The starting design was an antibody Fv modelled against the ribosome maturation factor RimP C-terminal domain-containing protein from Aneurinibacillus migulanus. Its CDR-H3 and CDR-L1 loops lay along a helix near the target's N terminus, while CDR-L1 and CDR-L2 reached a strand near the C terminus.

Target sequence: MGFKKAHMNRMSSVFQSHIGKNVKIKTKDRKIHEGYIEKIDNENVYVAVPRTKKAEKKIKTNGNRFRRRHFTSTVVPLTSIGAFWLD

Starting design: VH: EVQLLESGGGVVQPGGSLRLSCAASGFTFSSFIMNWVRQAPGRGLEWVSAISGSGGKTYYADSVKGRFTISRDNSKNTLYLQMNSLRAEDTAVYYCAKDFFNNGDDDGFGPFDYWGQGTLVTVSS VL: DIVMTQSPLSLPVTPGEPASISCRSSQSLETFFGMDYFDWYLQKPGQSPQLLIYLAHIRVSGVPDRFSGSGSGTDFTLKISRVEAEDVGVYYCMQSLQAPLTFGQGTRLEIK

All structures and binding outcomes here were predictions, with no experimental measurements behind them. Numbering runs sequentially along each chain rather than by an antibody scheme. Binder residues carry VH or VL, and all others belong to the target.

VH Phe101 rested on Arg10, Ser13 and Val14. VH Asn102 and VH Asn103 hydrogen-bonded to Asn9, and the backbones of VH Phe109 and VH Gly110 to Arg10. VL Phe33, VL Met35 and VL Tyr37 gathered around His7, while VL His57 met Trp85 and VL Ile58 touched Val14, Phe84 and Leu86. This design was the first reference, meaning the best so far, against which a candidate was judged.

In the computational screen, VL methionine 35 to leucine was predicted to weaken binding. The methionine had bridged His7, Arg10 and Met11 on the helix and Phe84 on the strand. The candidate could not be placed reliably, but a shorter, branched side chain may have suited that gap less well than a long, flexible one.

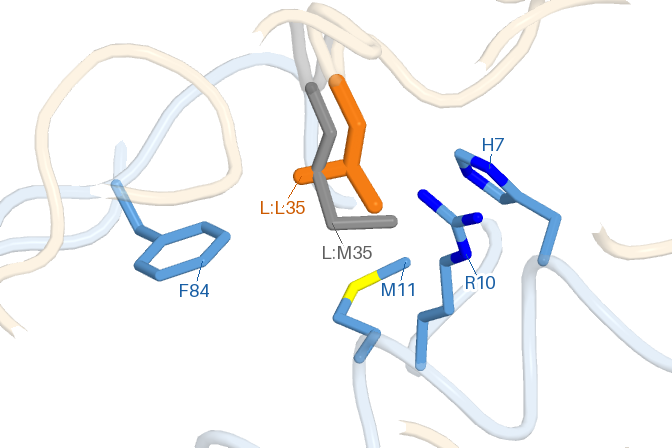
VL methionine 35 to leucine, with the old side chain in gray, the new one in orange, and target His7, Arg10, Met11 and Phe84 in blue. Only one of the repeated predictions is pictured each time, with dashes for its possible hydrogen bonds; the text counts only contacts that most of the models share.

Should VL tyrosine 37 to glycine be adopted, the model indicated, the target would be held about equally tightly. The hydrogen bond to His7 and packing against His7 and Arg10 disappeared, VL His57 left Trp85, and VH Asn103 gained Ala6. The ring appeared dispensable, and the reference was unchanged.

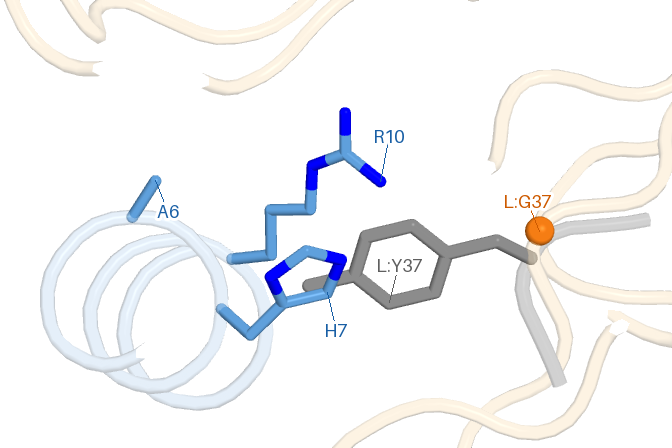
VL tyrosine 37 to glycine, beside target Ala6, His7 and Arg10.

The VH glycine 110 to glutamine candidate was expected to bind more weakly than the reference. The glycine backbone had hydrogen-bonded to Arg10, and no dependable pose emerged with glutamine. A side chain here may have crowded the loop or disfavored the shape needed for that bond.

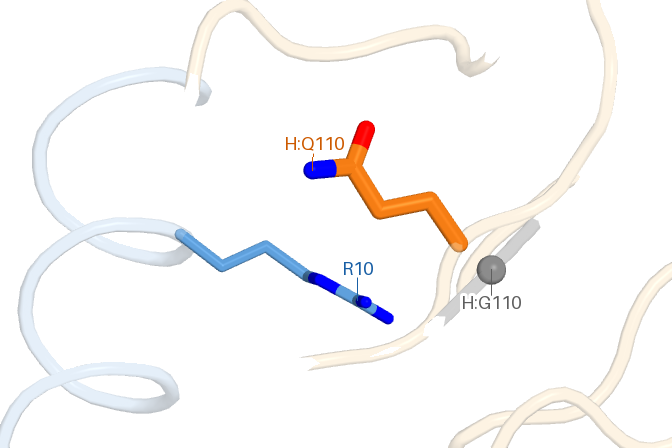
VH glycine 110 to glutamine, beside target Arg10.

When VL tyrosine 54 was changed to aspartate, predicted binding went down. This framework tyrosine had only grazed Val14, Ser17 and His18, and the candidate's placement was uncertain. Such light contacts explained little, although the ring may have supported nearby loops.

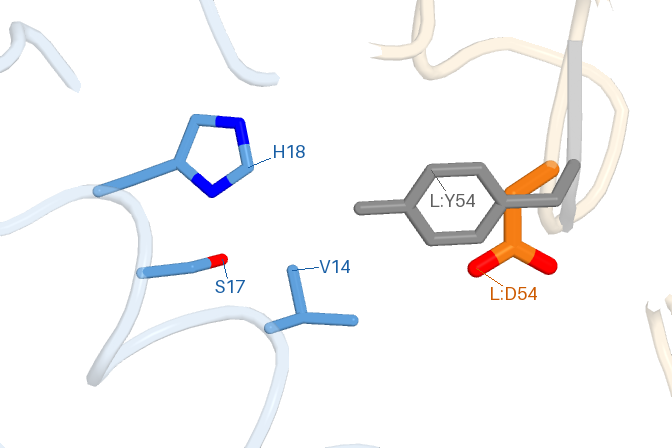
VL tyrosine 54 to aspartate, overlaid on the earlier design's pose near target Val14, Ser17 and His18.

In the screen, VL threonine 31 to alanine was predicted to strengthen binding. Threonine had leaned on His7, whereas alanine made no lasting contact. Elsewhere, VH Asn103 and VH Asp106 gained Ala6 and VL Phe33 reached Ile81, though VL His57 left Trp85. The smaller residue perhaps let the loops settle more favorably. This candidate became the reference.

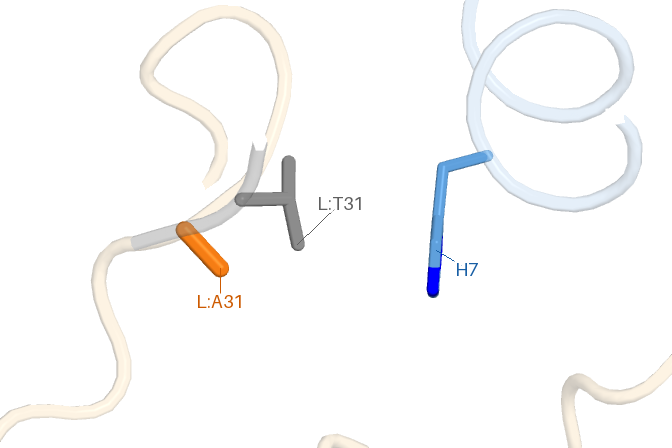
VL threonine 31 to alanine, beside target His7.

Were VL methionine 35 to leucine adopted on this new background, the target would be held far more weakly, according to the model. Methionine had been touching Arg10, Met11 and Phe84, and leucine again gave no trustworthy pose. Hydrophobicity alone seemed insufficient here.

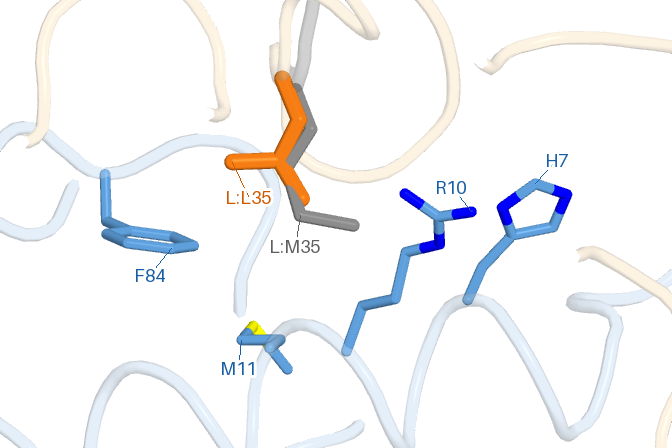
VL methionine 35 to leucine, among target His7, Arg10, Met11 and Phe84.

The VL tyrosine 37 to tryptophan candidate was expected to bind much more weakly than the reference. Tyrosine had hydrogen-bonded to His7 and lain against His7 and Arg10, while the tryptophan complex could not be modelled confidently. Since glycine had been tolerated earlier, excess bulk was a likelier cause than the missing hydroxyl.

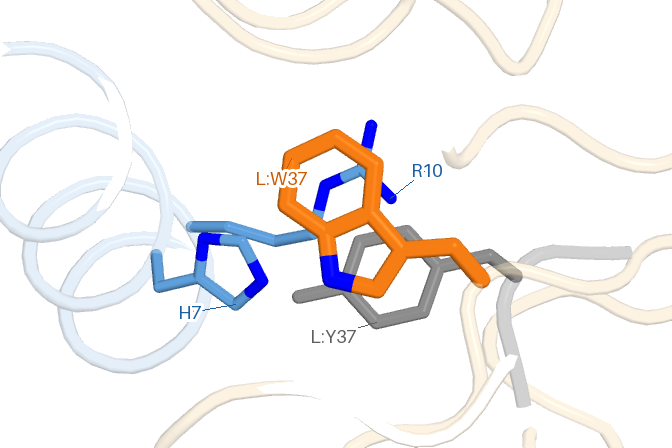
VL tyrosine 37 to tryptophan, beside target His7 and Arg10.

When VL phenylalanine 32 was changed to histidine, computed binding stayed roughly level. Both rings rested on His7, so the more polar one offered no evident advantage and was not kept.

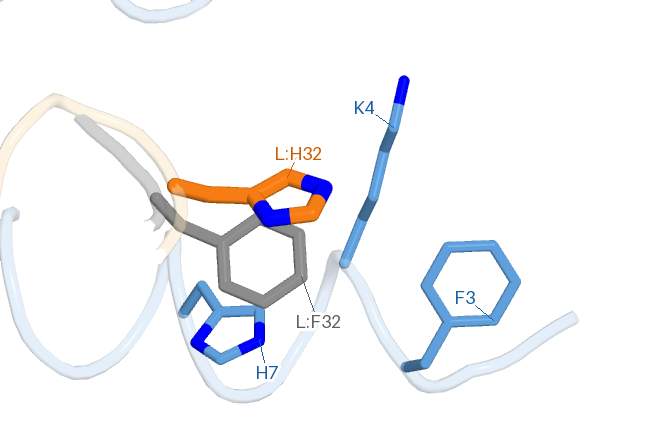
VL phenylalanine 32 to histidine, near target Phe3, Lys4 and His7.

In the screen, VL phenylalanine 33 to glycine was predicted to weaken binding. The ring had covered His7, Met8, Met11 and Ile81, whereas glycine merely brushed the stretch from Ile81 to Phe84. Neighboring VL Phe32 picked up Met8 and Met11, perhaps partly replacing the lost hydrophobic packing.

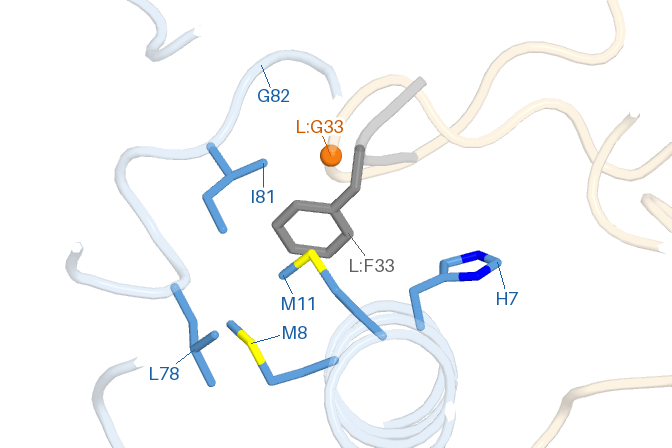
VL phenylalanine 33 to glycine, near target His7, Met8, Met11 and Ile81.

Should VL phenylalanine 33 to threonine be adopted, the prediction ran, the target would be held far more weakly. No reliable pose was found. A small, polar, branched residue probably could not cover the largely hydrophobic patch around Met8, Met11 and Ile81, and may also have hindered the rearrangement that glycine allowed.

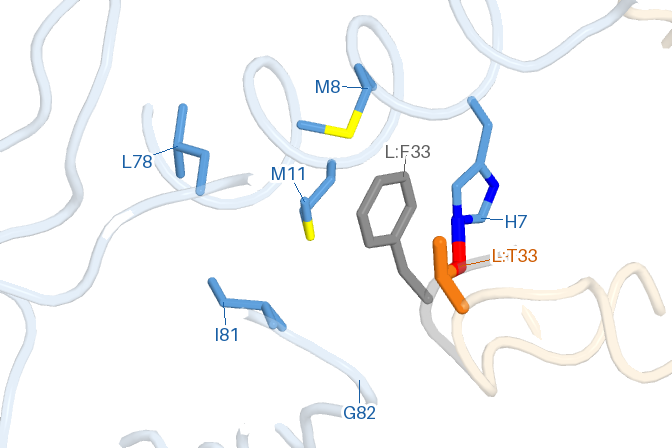
VL phenylalanine 33 to threonine, near target His7, Met8, Met11 and Ile81.

The VH proline 111 to glutamate candidate was expected to bind more weakly than the reference. Proline had scarcely reached Arg10, and glutamate formed a salt bridge with it, while VL His57 regained Trp85. However, VH Gly110 lost its backbone bond to Arg10, VH Asn103 left Ala6, and VL Ile58 left Val14. Proline's hold on the loop shape was possibly worth more than the charge pair.

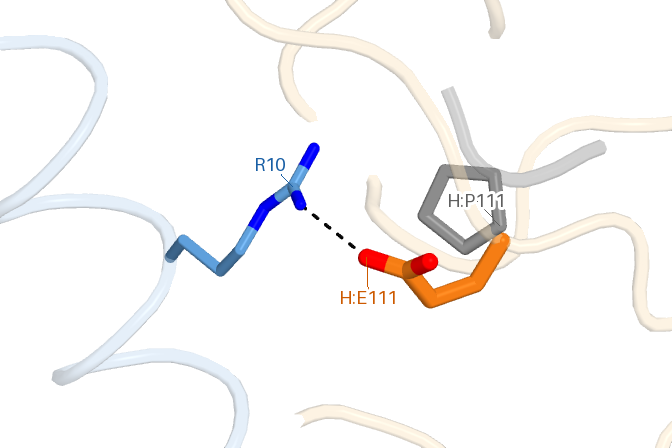
VH proline 111 to glutamate, beside target Arg10.

When VL phenylalanine 32 was changed to leucine, predicted binding went up. Leucine kept the His7 contact and added Lys4. VL His57 settled against Trp85 and Leu86, while VH Asn103 and VH Asp106 left Ala6. A compact aliphatic group may have fitted this end of the helix better than a ring. The candidate, which retained VL Ala31, became the reference.

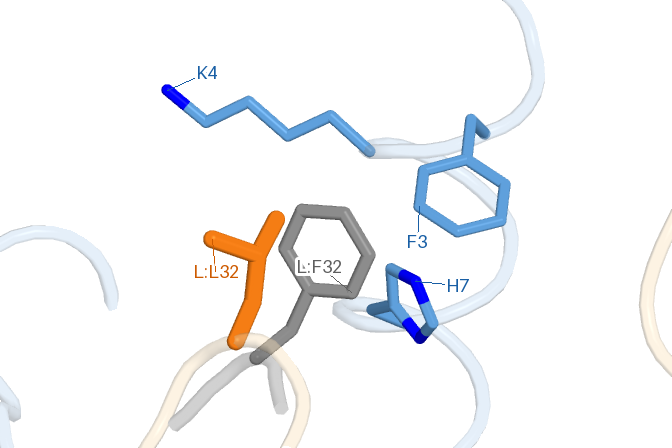
VL phenylalanine 32 to leucine, near target Phe3, Lys4 and His7.

In the screen, VL phenylalanine 33 to leucine was predicted to weaken binding greatly. Leucine still met His7, Met8 and Met11 but missed Ile81. The backbone bond between VL Gly34 and Gly82 vanished, and VL His57 lost both its Trp85 packing and its hydrogen bond to the Leu86 backbone. New CDR-H3 contacts with Ala6 and Asn9 did not compensate. The phenyl ring's reach apparently helped seat VL against the strand.

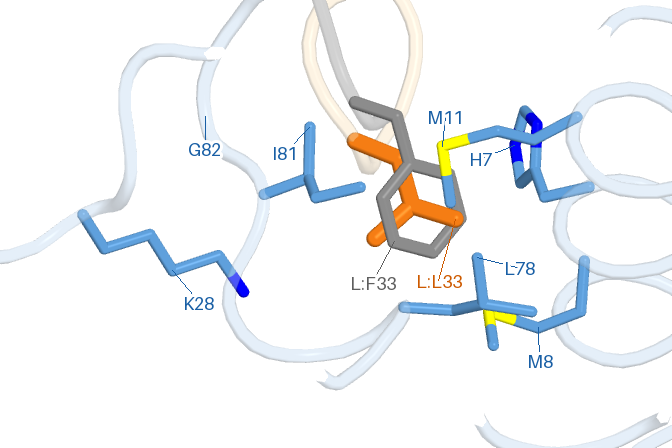
VL phenylalanine 33 to leucine, near target His7, Met8, Met11, Ile81 and Gly82.

Were VH phenylalanine 109 to methionine adopted, the modelled hold on the target would be about as tight. Phenylalanine had bonded to Arg10 through its backbone, and methionine only skimmed that residue. Neither the ring nor that bond seemed essential, and the reference stood.

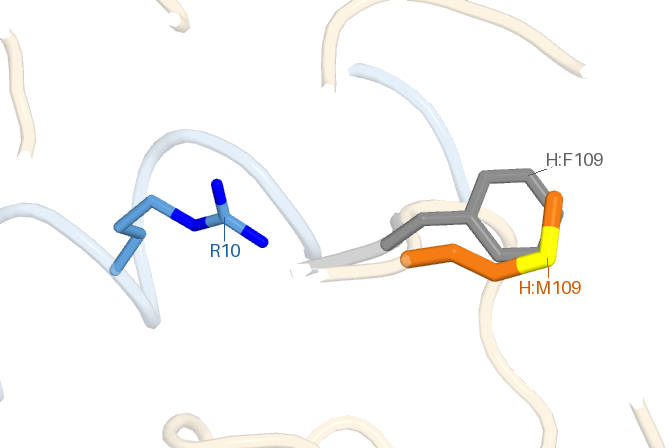
VH phenylalanine 109 to methionine, beside target Arg10.

The VH glycine 108 to leucine candidate was expected to bind more strongly than the reference. Glycine had hardly met Arg10, whereas leucine lay across Ala6, His7 and Arg10 and bonded to Arg10 through its backbone. VH Asp106 regained Ala6, although VH Phe109 lost its bond to Arg10 and VL Leu55 its packing there. Filling unused space along the helix plausibly outweighed those losses, and this candidate became the reference.

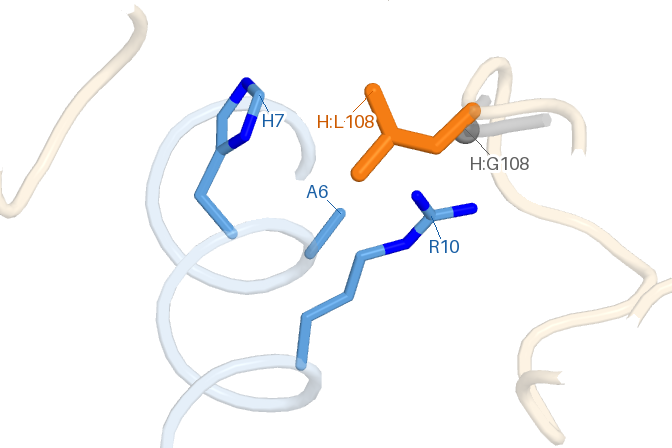
VH glycine 108 to leucine, beside target Ala6, His7 and Arg10.

When VL leucine 32 was changed to valine, predicted binding stayed about the same. In the current reference, leucine touched Phe3, Lys4 and His7. Valine kept only His7, and VL Met35 left Arg10. Aliphatic character therefore seemed to matter more here than the extra reach. Leucine was retained.

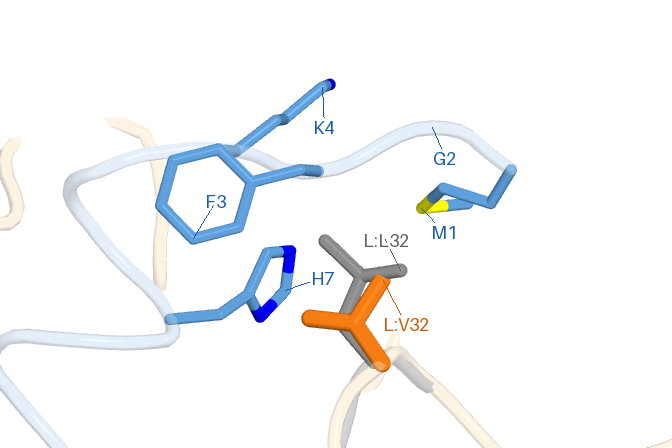
VL leucine 32 to valine, near target Phe3, Lys4 and His7.

In the screen, VH asparagine 103 to serine was predicted to leave binding essentially unchanged. Asparagine had made only glancing contact with Arg10. Serine hydrogen-bonded to it, and the VH Phe109 backbone bond returned. The contacts did not explain the absence of a gain, and the substitution was not kept.

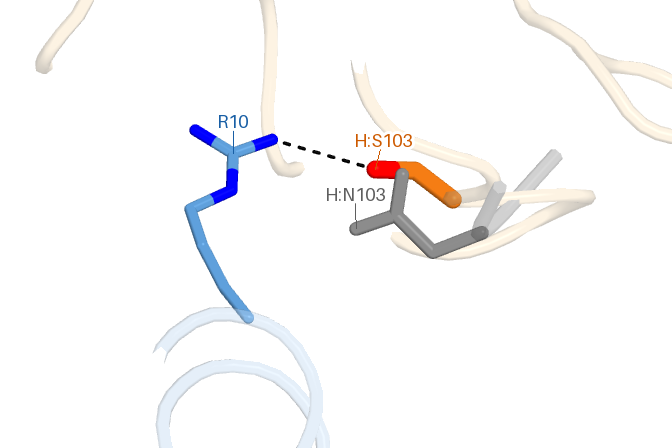
VH asparagine 103 to serine, beside target Arg10.

The best design overall combined VL threonine 31 to alanine, VL phenylalanine 32 to leucine and VH glycine 108 to leucine. It was predicted to bind far better than the starting design, with a confidently modelled interface.

Final design: VH: EVQLLESGGGVVQPGGSLRLSCAASGFTFSSFIMNWVRQAPGRGLEWVSAISGSGGKTYYADSVKGRFTISRDNSKNTLYLQMNSLRAEDTAVYYCAKDFFNNGDDDLFGPFDYWGQGTLVTVSS VL: DIVMTQSPLSLPVTPGEPASISCRSSQSLEALFGMDYFDWYLQKPGQSPQLLIYLAHIRVSGVPDRFSGSGSGTDFTLKISRVEAEDVGVYYCMQSLQAPLTFGQGTRLEIK

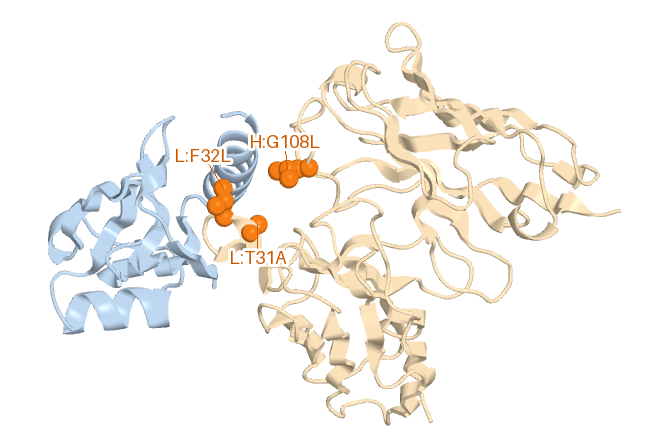
The whole final complex, with the target in pale blue, the binder in pale orange, and side chains that differ from the start as orange spheres.

Taken together, the predictions favored a binder that covered the target's helix around His7, Arg10 and Met11 while staying seated on the strand from Gly82 to Leu86. The clearest preferences were for a phenyl ring at VL 33 and flexible methionine at VL 35, each spanning both ends of the target sequence. The models also favored small alanine at VL 31, leucine or valine at VL 32, and leucine at VH 108 against the helix. VH Phe101 on the helix and VL Gly34, VL His57 and VL Ile58 on the strand contributed contacts but were never varied.

The predictions argued against shrinking VL Phe33, putting leucine at VL 35, enlarging VL Tyr37 or placing aspartate at VL 54. They favored keeping VH Gly110 and VH Pro111, probably for the backbone shape presented to Arg10. Around that arginine, added nonpolar packing accompanied better predicted binding, whereas a new salt bridge or side-chain hydrogen bond did not.